Fitting a nanobody to cyclic pyranopterin monophosphate synthase

The surface our nanobody covered was a stretch of beta strands and neighboring loops on cyclic pyranopterin monophosphate synthase from Caulobacter vibrioides, where small and hydrophobic residues lay among charged ones. Nobody measured binding here; every structure and outcome came from a predictive model.

Here is the target: MSKLTHIDDQGRARMVDVSEKPATAREAVAAGFVRMSAETLALAISGSGRKGDVRAVAELAGVMAAKKTSDLIPLCHPLALSKVEVAVEPADGGLSVTARVKTTGPTGVEMEALTAASVACLTIYDMLKAAEKGMVIEAVRLLEKTGGKSGDWKADQP

And here is the starting nanobody: EVQLVESGGGLVQPGGSLRLSCAASGFTLSINYMSWVRQAPGKGLEWIGRIIHAGYKNYNPSLKSLVTISRDNSKNTLYLQMNSLRAEDTATYYCAKGSVFGGSPDDLDALEYWGQGTTVTVSS

The two are predicted to dock like this:
């Protein structure tokens, strides 16, 4: 797709009209990472923090954020999401986030997956910031999408 | 037609080093969860470690001082560097692919595709 889809012929921002597009199955996976010290990571894994289980809360926050994507991203259509999964897992150097979103609908769910991953990362930061303000949210990106008129896409294809 | 082909196994003396390779085809290695797993003769599968998006890693704590996982995205190839090898490291070594969606690092049931394995023998 080489043309901008949210700009009308007079250069103004507009929601794309999807009223005539068929509802089809669509899926997207996005990722993120919160870099932190080994000490902060150990605290996150132990579940002993004041705000409870960091991973479980961040996973839930990501799920809730996917559902609110059109409230946050101005030109995105509201979509009925059929599945939202967010996984927060330890890795060397921090916490890894992945988010998978599925819909049957007229537009793709890339933004819902990216929003879920992003908000999960923000929630991790919030819950651990008393231990380490210097944490870095990084590597927020789309990994793959499937379905829709534009077809499948995957990052870093060889 | 996902394929994984391990190589680099063989006979090595105790204390030696070996680098295993896993050539991947039919998918993009760099965005998938990729794992190394081994099986010693007569034993069950033992998870060694994984590499995930952006190069982040997990290791089995009992092996983390002995192994390093890396990859070359331009060759779509995964590596396992093993150092200070011991007789108990004798095993068949497998690389395996998970999905792009994350899960528990040591969950072997989440691994969708496996290579045929390469055998490492540590013997004096």
């Amino acid at each position: 797709m080489s043309k901008l889809t949210h700009i009308d012929d007079q250069g103004r921002a507009r929601m794309v009209d999807v009223s005539e597009k068929p509802a089809t199955a669509r899926e997207a996976v996005a990722a993120g990472f919160v870099r932190m010290s080994a000490e902060t990571l150990a605290l996150a894994i132990s579940g002993s923090g004041r705000k409870g289980d960091v991973r479980a809360v961040a996973e839930l926050a990501g799920v809730m954020a996917a559902k609110k994507t059109s409230d946050l991203i101005p030109l995105c259509h509201p979509l009925a999401l059929s599945k939202v999964e967010v996984a927060v897992e330890p890795a060397d150097g921090g916490l890894s986030v992945t988010a998978r979103v599925k819909t049957t609908g007229p537009t793709g769910v890339e933004m819902e997956a990216l929003t879920a991953a992003s908000v999960a990362c923000l929630t991790i930061y919030d819950m651990l910031k008393a231990a380490e303000k210097g944490m870095v949210i990084e590597a927020v990106r789309l990994l793959e999408k499937t379905g829709g008129k534009s077809g499948d896409w995957k990052a870093d294809q060889p | 037609e996902v394929q994984l082909v391990e190589s680099g196994g063989g006979l090595v003396q105790p204390g030696g080093s070996l680098r295993l390779s896993c050539a991947a085809s039919g998918f993009t290695l760099s965005i998938n969860y990729m794992s190394w797993v081994r099986q010693a003769p007569g034993k069950g599968l033992e998870w060694i470690g994984r590499i995930i998006h952006a190069g982040y890693k997990n290791y089995n704590p009992s092996l983390k001082s002995l192994v390093t996982i890396s990859r070359d995205n331009s060759k779509n190839t995964l590596y396992l560097q093993m150092n200070s090898l011991r007789a108990e490291d004798t095993a068949t070594y497998y690389c395996a692919k998970g999905s792009v969606f994350g899960g528990s690092p040591d969950d072997l049931d989440a691994l969708e595709y496996w290579g045929q394995g390469t055998t490492v023998t540590v013997s004096s």

Numbering runs sequentially along each chain, without an antibody scheme. At the outset, the binder's CDR1 lay by the target's C-terminal tail, CDR2 reached across the strands to the loop around target D92, and CDR3 rested on the strands. Each round made replacements in the working design, meaning the best binder so far, and only improvements were carried forward.

1. We begin with N32Y in CDR1, where the asparagine had no lasting contact with the target. Modeling suggested that the binder gained affinity. The tyrosine hydrogen-bonded to target K154, probably because it could span a gap that asparagine could not. N32Y entered the working design.

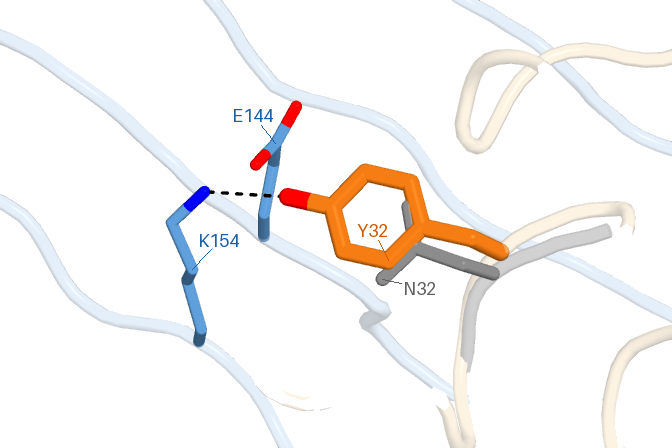
N32Y near target E144 and K154, with the old side chain gray, the new one orange and target residues blue. Dashes in these pictures mark polar contacts in a single prediction; the text counts only contacts that most of the models share.

2. Consider Y32N+Y56R+G103F. Binder Y32 bonded to target K154, Y56 lay against target F33 and hydrogen-bonded to E138, and binder G103 grazed target E89. Relative to the working design, predicted affinity fell sharply. The model could not place the binder reliably. Losing both tyrosines' contacts was a plausible cost, but no replacement could be blamed individually.

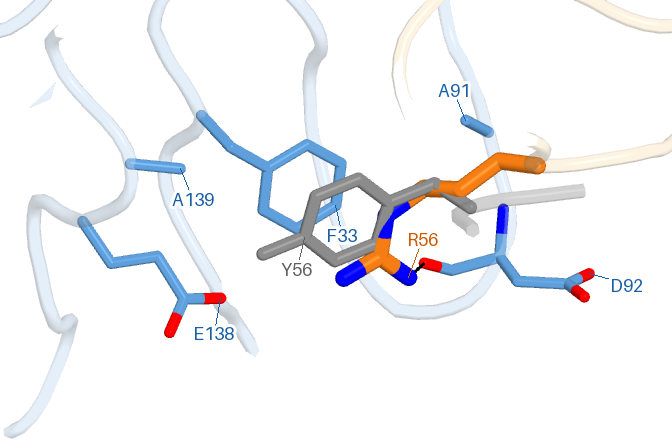
Y56R with target F33, A91, D92, E138 and A139.

3. Next came I52S, at a CDR2 isoleucine that only brushed target A91 and S96. This variant's computed affinity was far lower, and its binding position was uncertain. Such light contacts did not explain the drop; perhaps the isoleucine supported the shape of its own loop.

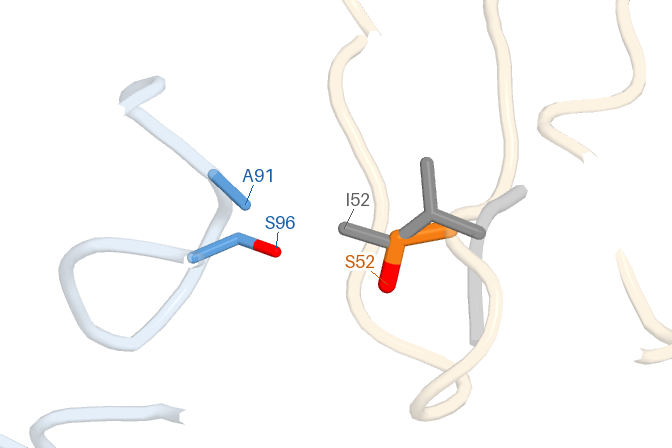
I52S beside target A91 and S96.

4. This round combined H53F+V100T+S104P. In CDR2, H53 touched target A31 and L143 and hydrogen-bonded to S96. In CDR3, V100 lay against target V29 and E144, while S104 skimmed target E89. Modeling suggested a gain in affinity. Binder F53 covered target A31, G32, S96, T98 and L143. Binder T100 kept valine's partners, reached target L143 and hydrogen-bonded to E144, while binder P104 remained marginal. Broader packing or the new hydroxyl may have helped, and all three replacements were carried forward together.

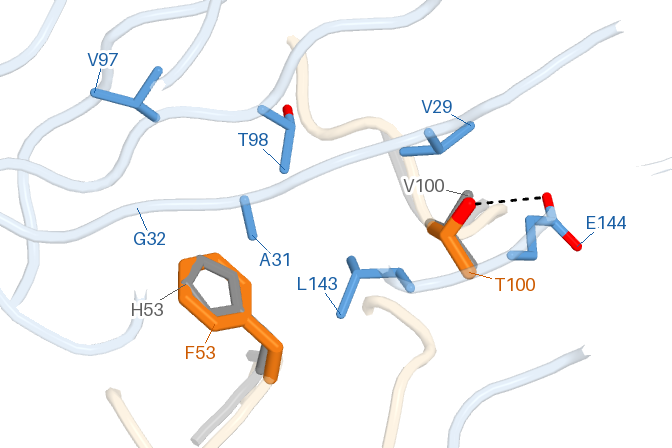
H53F and V100T among target V29, A31, G32, T98, L143 and E144.

5. Take K57W, in CDR2, where the lysine's backbone hydrogen-bonded to the backbone of target D92. Against the working design, predicted affinity was greatly reduced, and no dependable complex emerged. A backbone bond needs no particular side chain, so the bulky indole may instead have crowded its surroundings or distorted the local backbone.

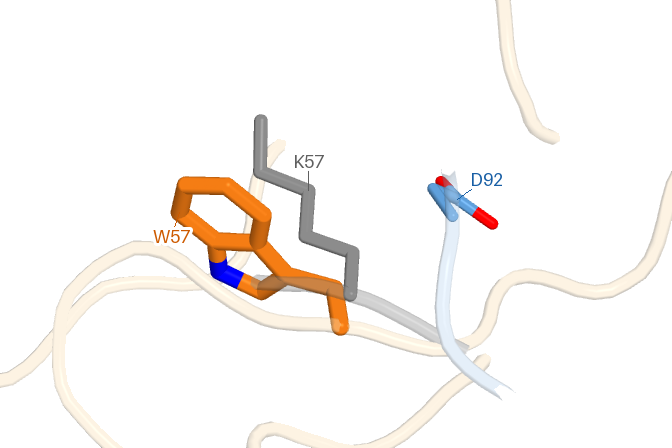
K57W with target D92.

6. G102A changed a CDR3 glycine whose backbone hydrogen-bonded to target T98. For this variant, computed affinity was higher. The bond persisted, and binder Y33 lost its contact with target T98, so the contacts offered no clear explanation. Alanine, being less flexible, may have steadied the loop. G102A joined the working design.

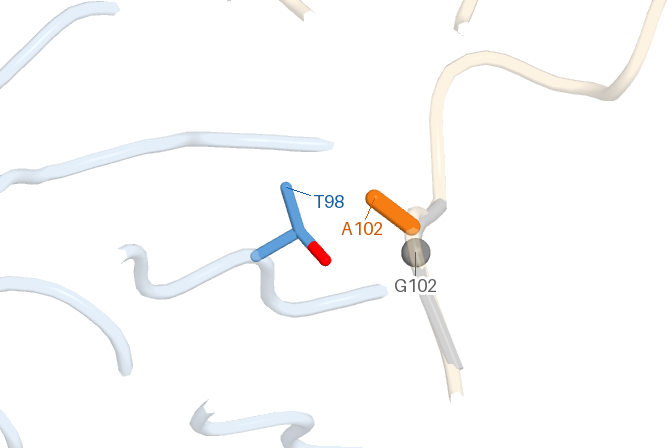
G102A next to target T98.

7. F101I replaced a CDR3 ring that lay across target E85, V86, A87, T98, A99 and R100. The model indicated that the binder lost affinity. Isoleucine no longer reached target V86, and contacts of binder I31 with target D156 and binder Y59 with target D92 disappeared. A smaller, branched side chain probably covered these strands less well.

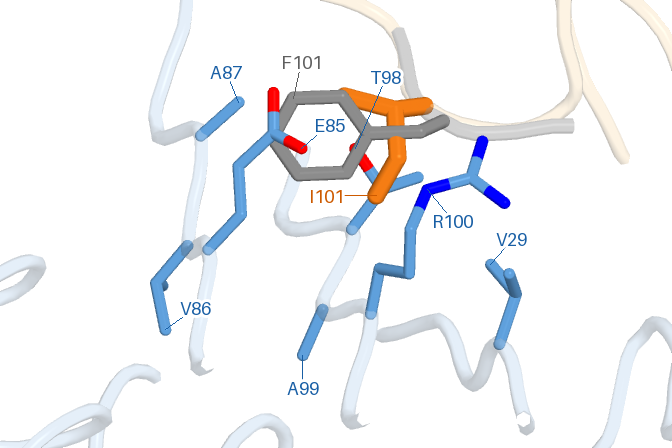
F101I with target E85, V86, A87, T98, A99 and R100.

8. Now consider K57R, at the lysine whose backbone paired with target D92. Predicted affinity was neither clearly raised nor lowered. Arginine preserved that pairing, although binder N58 lost its hydrogen bond to the backbone of target P90. A flexible, positive side chain seemed acceptable where tryptophan had not been. The working design kept lysine.

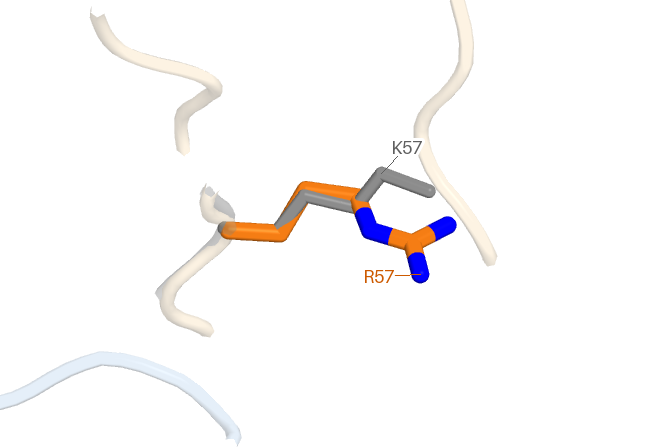
K57R in the binder, with no target residue near enough to be drawn.

9. P104S restored the starting serine in place of a proline that hardly met target E89. Computed affinity was similar. The serine's backbone hydrogen-bonded to E89, while binder S30 and I31 gave up interactions with target D156, and binder S30 and N73 engaged target Q157. These exchanges may have balanced out, and proline stayed.

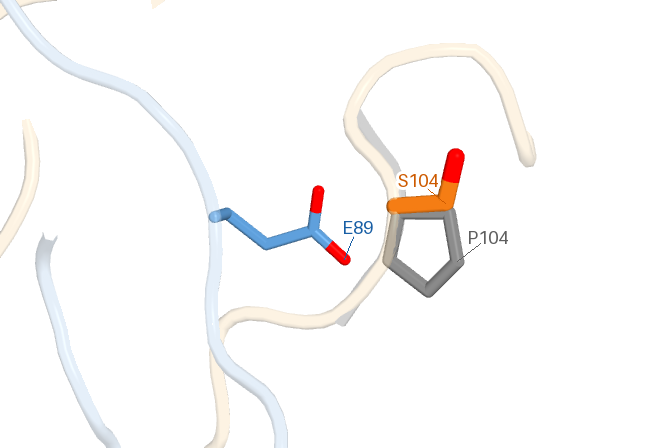
P104S beside target E89.

10. In F53H+S99D+P105Y, binder F53 had covered the target patch around A31 and L143, while binder S99 and P105 had grazed target R100 and E89, respectively. Modeling suggested that the binder retained its affinity. Histidine packed less widely but hydrogen-bonded to the backbone of target G32, and tyrosine met target P90. Aspartate formed a salt bridge with target R100 while sitting near the like-charged E144. Gains and costs possibly canceled, and nothing was adopted.

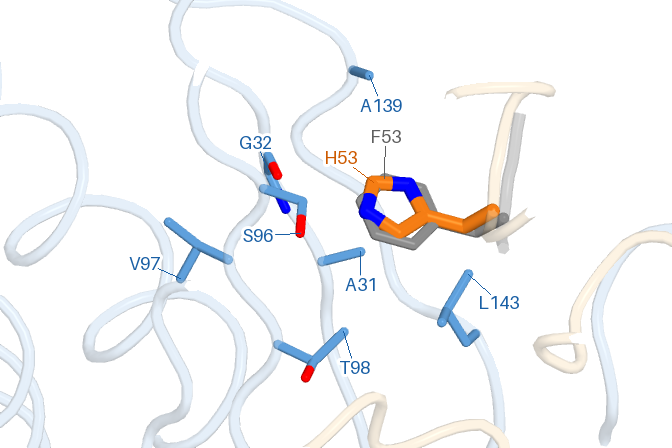
F53H with target A31, G32, S96, T98 and L143.

11. Look next at I31W+F53H+F101H. In CDR1, I31 touched target L143, K154, A155 and D156, while the two phenylalanines covered the strands on either side of target T98. Relative to the working design, expected affinity dropped steeply. The binder had no trustworthy placement, and with three packing residues altered at once, the cause could not be singled out.

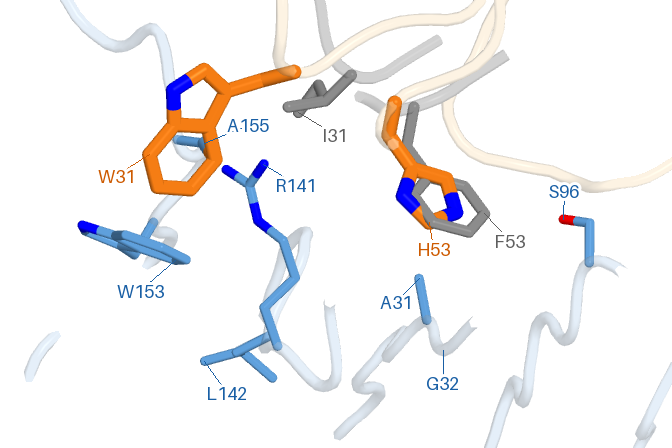
F53H and I31W with target A31, G32, S96, R141, L142, W153 and A155.

12. F53I changed only the ring that rested on target A31, G32, S96, T98 and L143. This variant's predicted affinity was much lower, and the model found no convincing arrangement. Hydrophobicity alone seemed insufficient here, perhaps because a branched chain could not lie as flat as a ring.

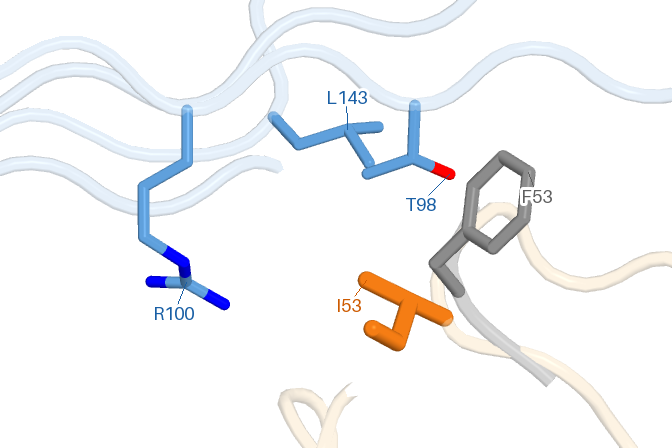
F53I with target T98, R100 and L143, the earlier binder superimposed on the variant's pose.

13. F101Q put an amide in place of the ring spanning target E85 to A87 and T98 to R100. Modeling suggested that the binder lost a great deal of affinity, and its position became uncertain. Isoleucine had cost less, which pointed to a need for nonpolar surface as well as breadth.

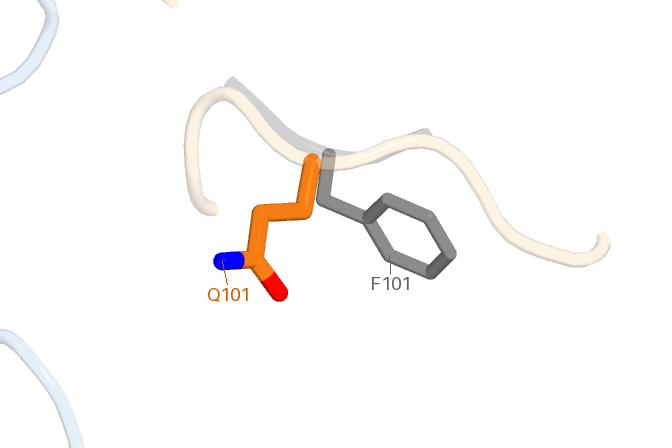
F101Q, the earlier binder superimposed on the variant's pose, with no target residue drawn.

14. Consider F101I+A102P+P104S, all in CDR3. Binder F101 spanned those same strands, A102 made a backbone bond to target T98, and P104 brushed target E89. Predicted affinity fell far below that of the working design, with no reliable complex to inspect. Because F101I alone had been milder and P104S neutral, proline at 102 or the combination probably added to the damage.

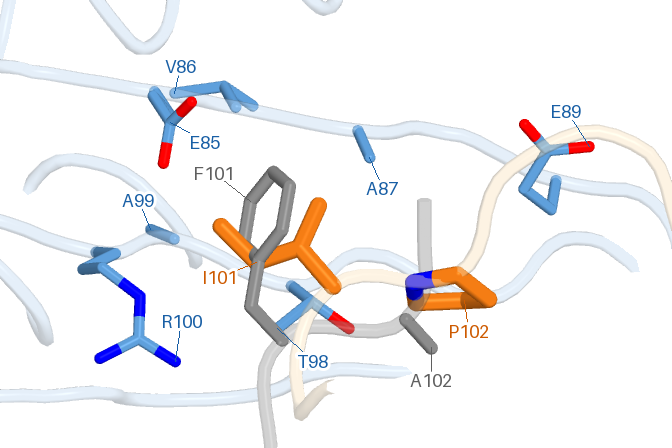
F101I and A102P with target E85, V86, A87, E89, T98 and R100.

15. With F53L we return to the ring over target A31, G32, S96, T98 and L143. Computed affinity was far lower. Of those partners, leucine kept only A31 and L143. CDR1 contacts also shifted from target D156 to Q157, and binder Y56 lost target A139. As with isoleucine, the missing flat ring was a likely cause.

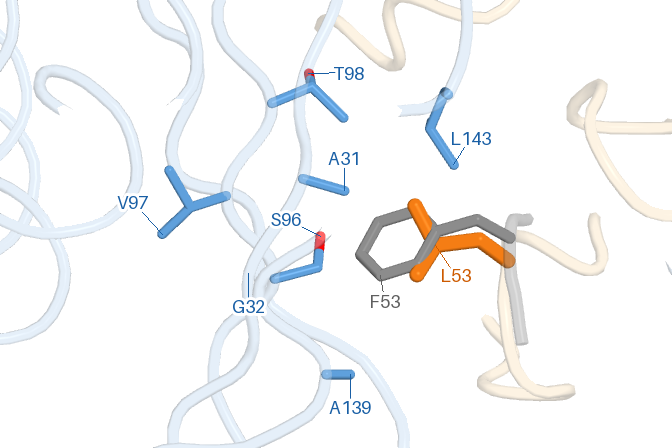
F53L among target A31, G32, S96, T98, A139 and L143.

16. F53H then came on its own, at the phenylalanine covering that same patch. The model suggested that the binder held its affinity. Histidine touched target A31, G32 and L143, though not S96 or T98. Both rings reached G32 where leucine had not, supporting the idea that flatness mattered more than hydrophobicity. The working design kept phenylalanine.

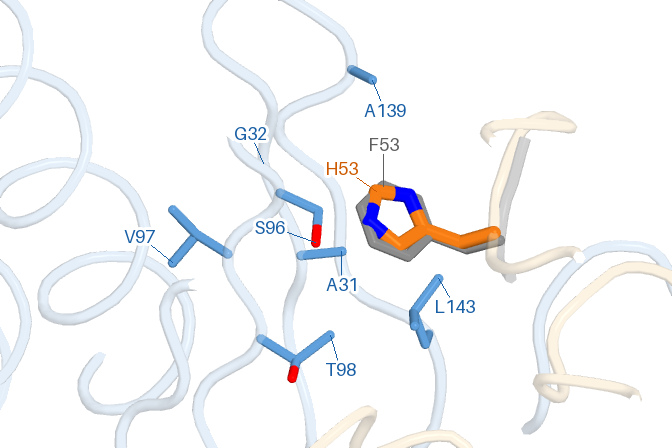
F53H with target A31, G32, S96, V97, T98 and L143.

17. Take F53H+A102P+D107N. Binder F53 covered the patch around target A31, A102 bonded through its backbone to target T98, and binder D107 had no regular target partner. Relative to the working design, predicted affinity was lowered. Histidine added hydrogen bonds to target S96 and the V97 backbone, binder Y33 and R50 engaged target T98 and E89, and binder N107 stayed unengaged. Proline touched target A87 and T98, but the backbone bond was gone. Since proline lacks an amide hydrogen and F53H alone had been neutral, A102P was the likeliest cause, though it was not isolated.

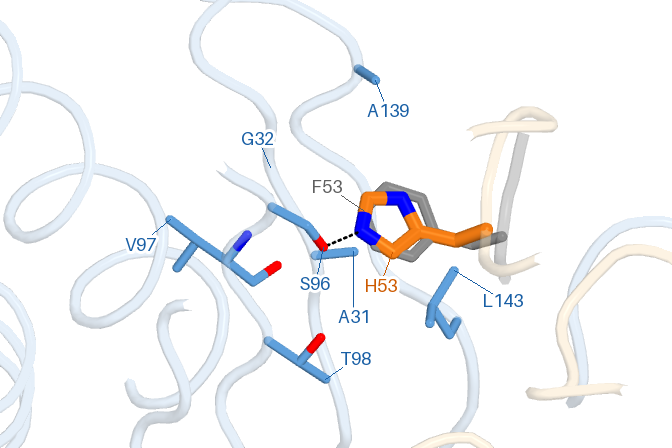
F53H beside target A31, G32, S96, V97 and L143.

18. P104K introduced a positive charge where proline had lightly touched target E89. This variant's expected affinity was about the same. Lysine ended up near target R55, also positive, but a flexible side chain at the rim could probably tolerate that. The replacement was not kept.

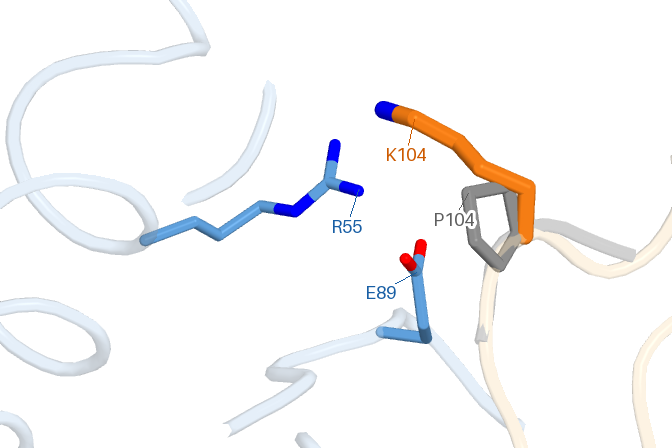
P104K with target R55 and E89.

19. S99D, by itself, changed the CDR3 serine that grazed target R100. Modeling suggested that the binder lost affinity. Aspartate formed a salt bridge with R100 but lay close to target E144, and binder I31, F53 and Y56 lost contact with target K154, T98 and A139, respectively. Repulsion and disturbed packing may have outweighed the bridge, a cost that the accompanying replacements in round 10 perhaps offset.

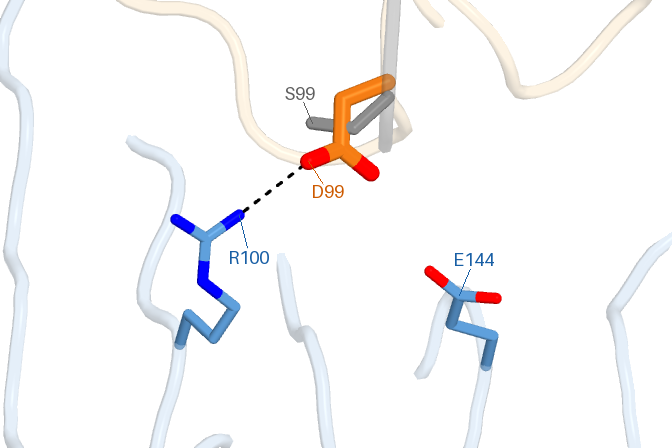
S99D with target R100 and E144.

The best design overall was the one from round 6, carrying N32Y+H53F+V100T+G102A+S104P. Its predicted affinity was far above that of the start, and its interface was modeled with confidence.

Here is its sequence: EVQLVESGGGLVQPGGSLRLSCAASGFTLSIYYMSWVRQAPGKGLEWIGRIIFAGYKNYNPSLKSLVTISRDNSKNTLYLQMNSLRAEDTATYYCAKGSTFAGPPDDLDALEYWGQGTTVTVSS

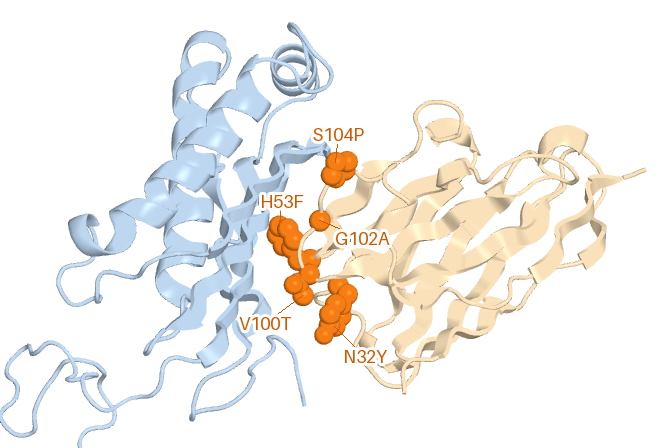
The whole final complex, with the target pale blue, the binder pale orange and side chains that differ from the start as orange spheres.

So what did this target want from a binder? The predictions favored flat rings against its strands: phenylalanine at binder position 101, and phenylalanine or histidine at 53. They also favored tyrosine at 32, reaching target K154, and alanine at 102, keeping the backbone bond to target T98. Threonine at binder 100 fitted against target V29, L143 and E144, although its contribution was never tested alone.

Around that core, the favored design kept binder I31 against the target's tail, I52 in CDR2, and Y56 against target F33 and E138. Binder position 57 accepted lysine or arginine while its backbone paired with target D92, and position 104 tolerated proline, serine or lysine.

The predictions argued against branched aliphatic residues at binder 53, isoleucine and especially glutamine at 101, serine at 52, tryptophan at 57 and, less certainly, proline at 102. They also disfavored aspartate alone at 99, where a salt bridge to target R100 came with a like charge next door.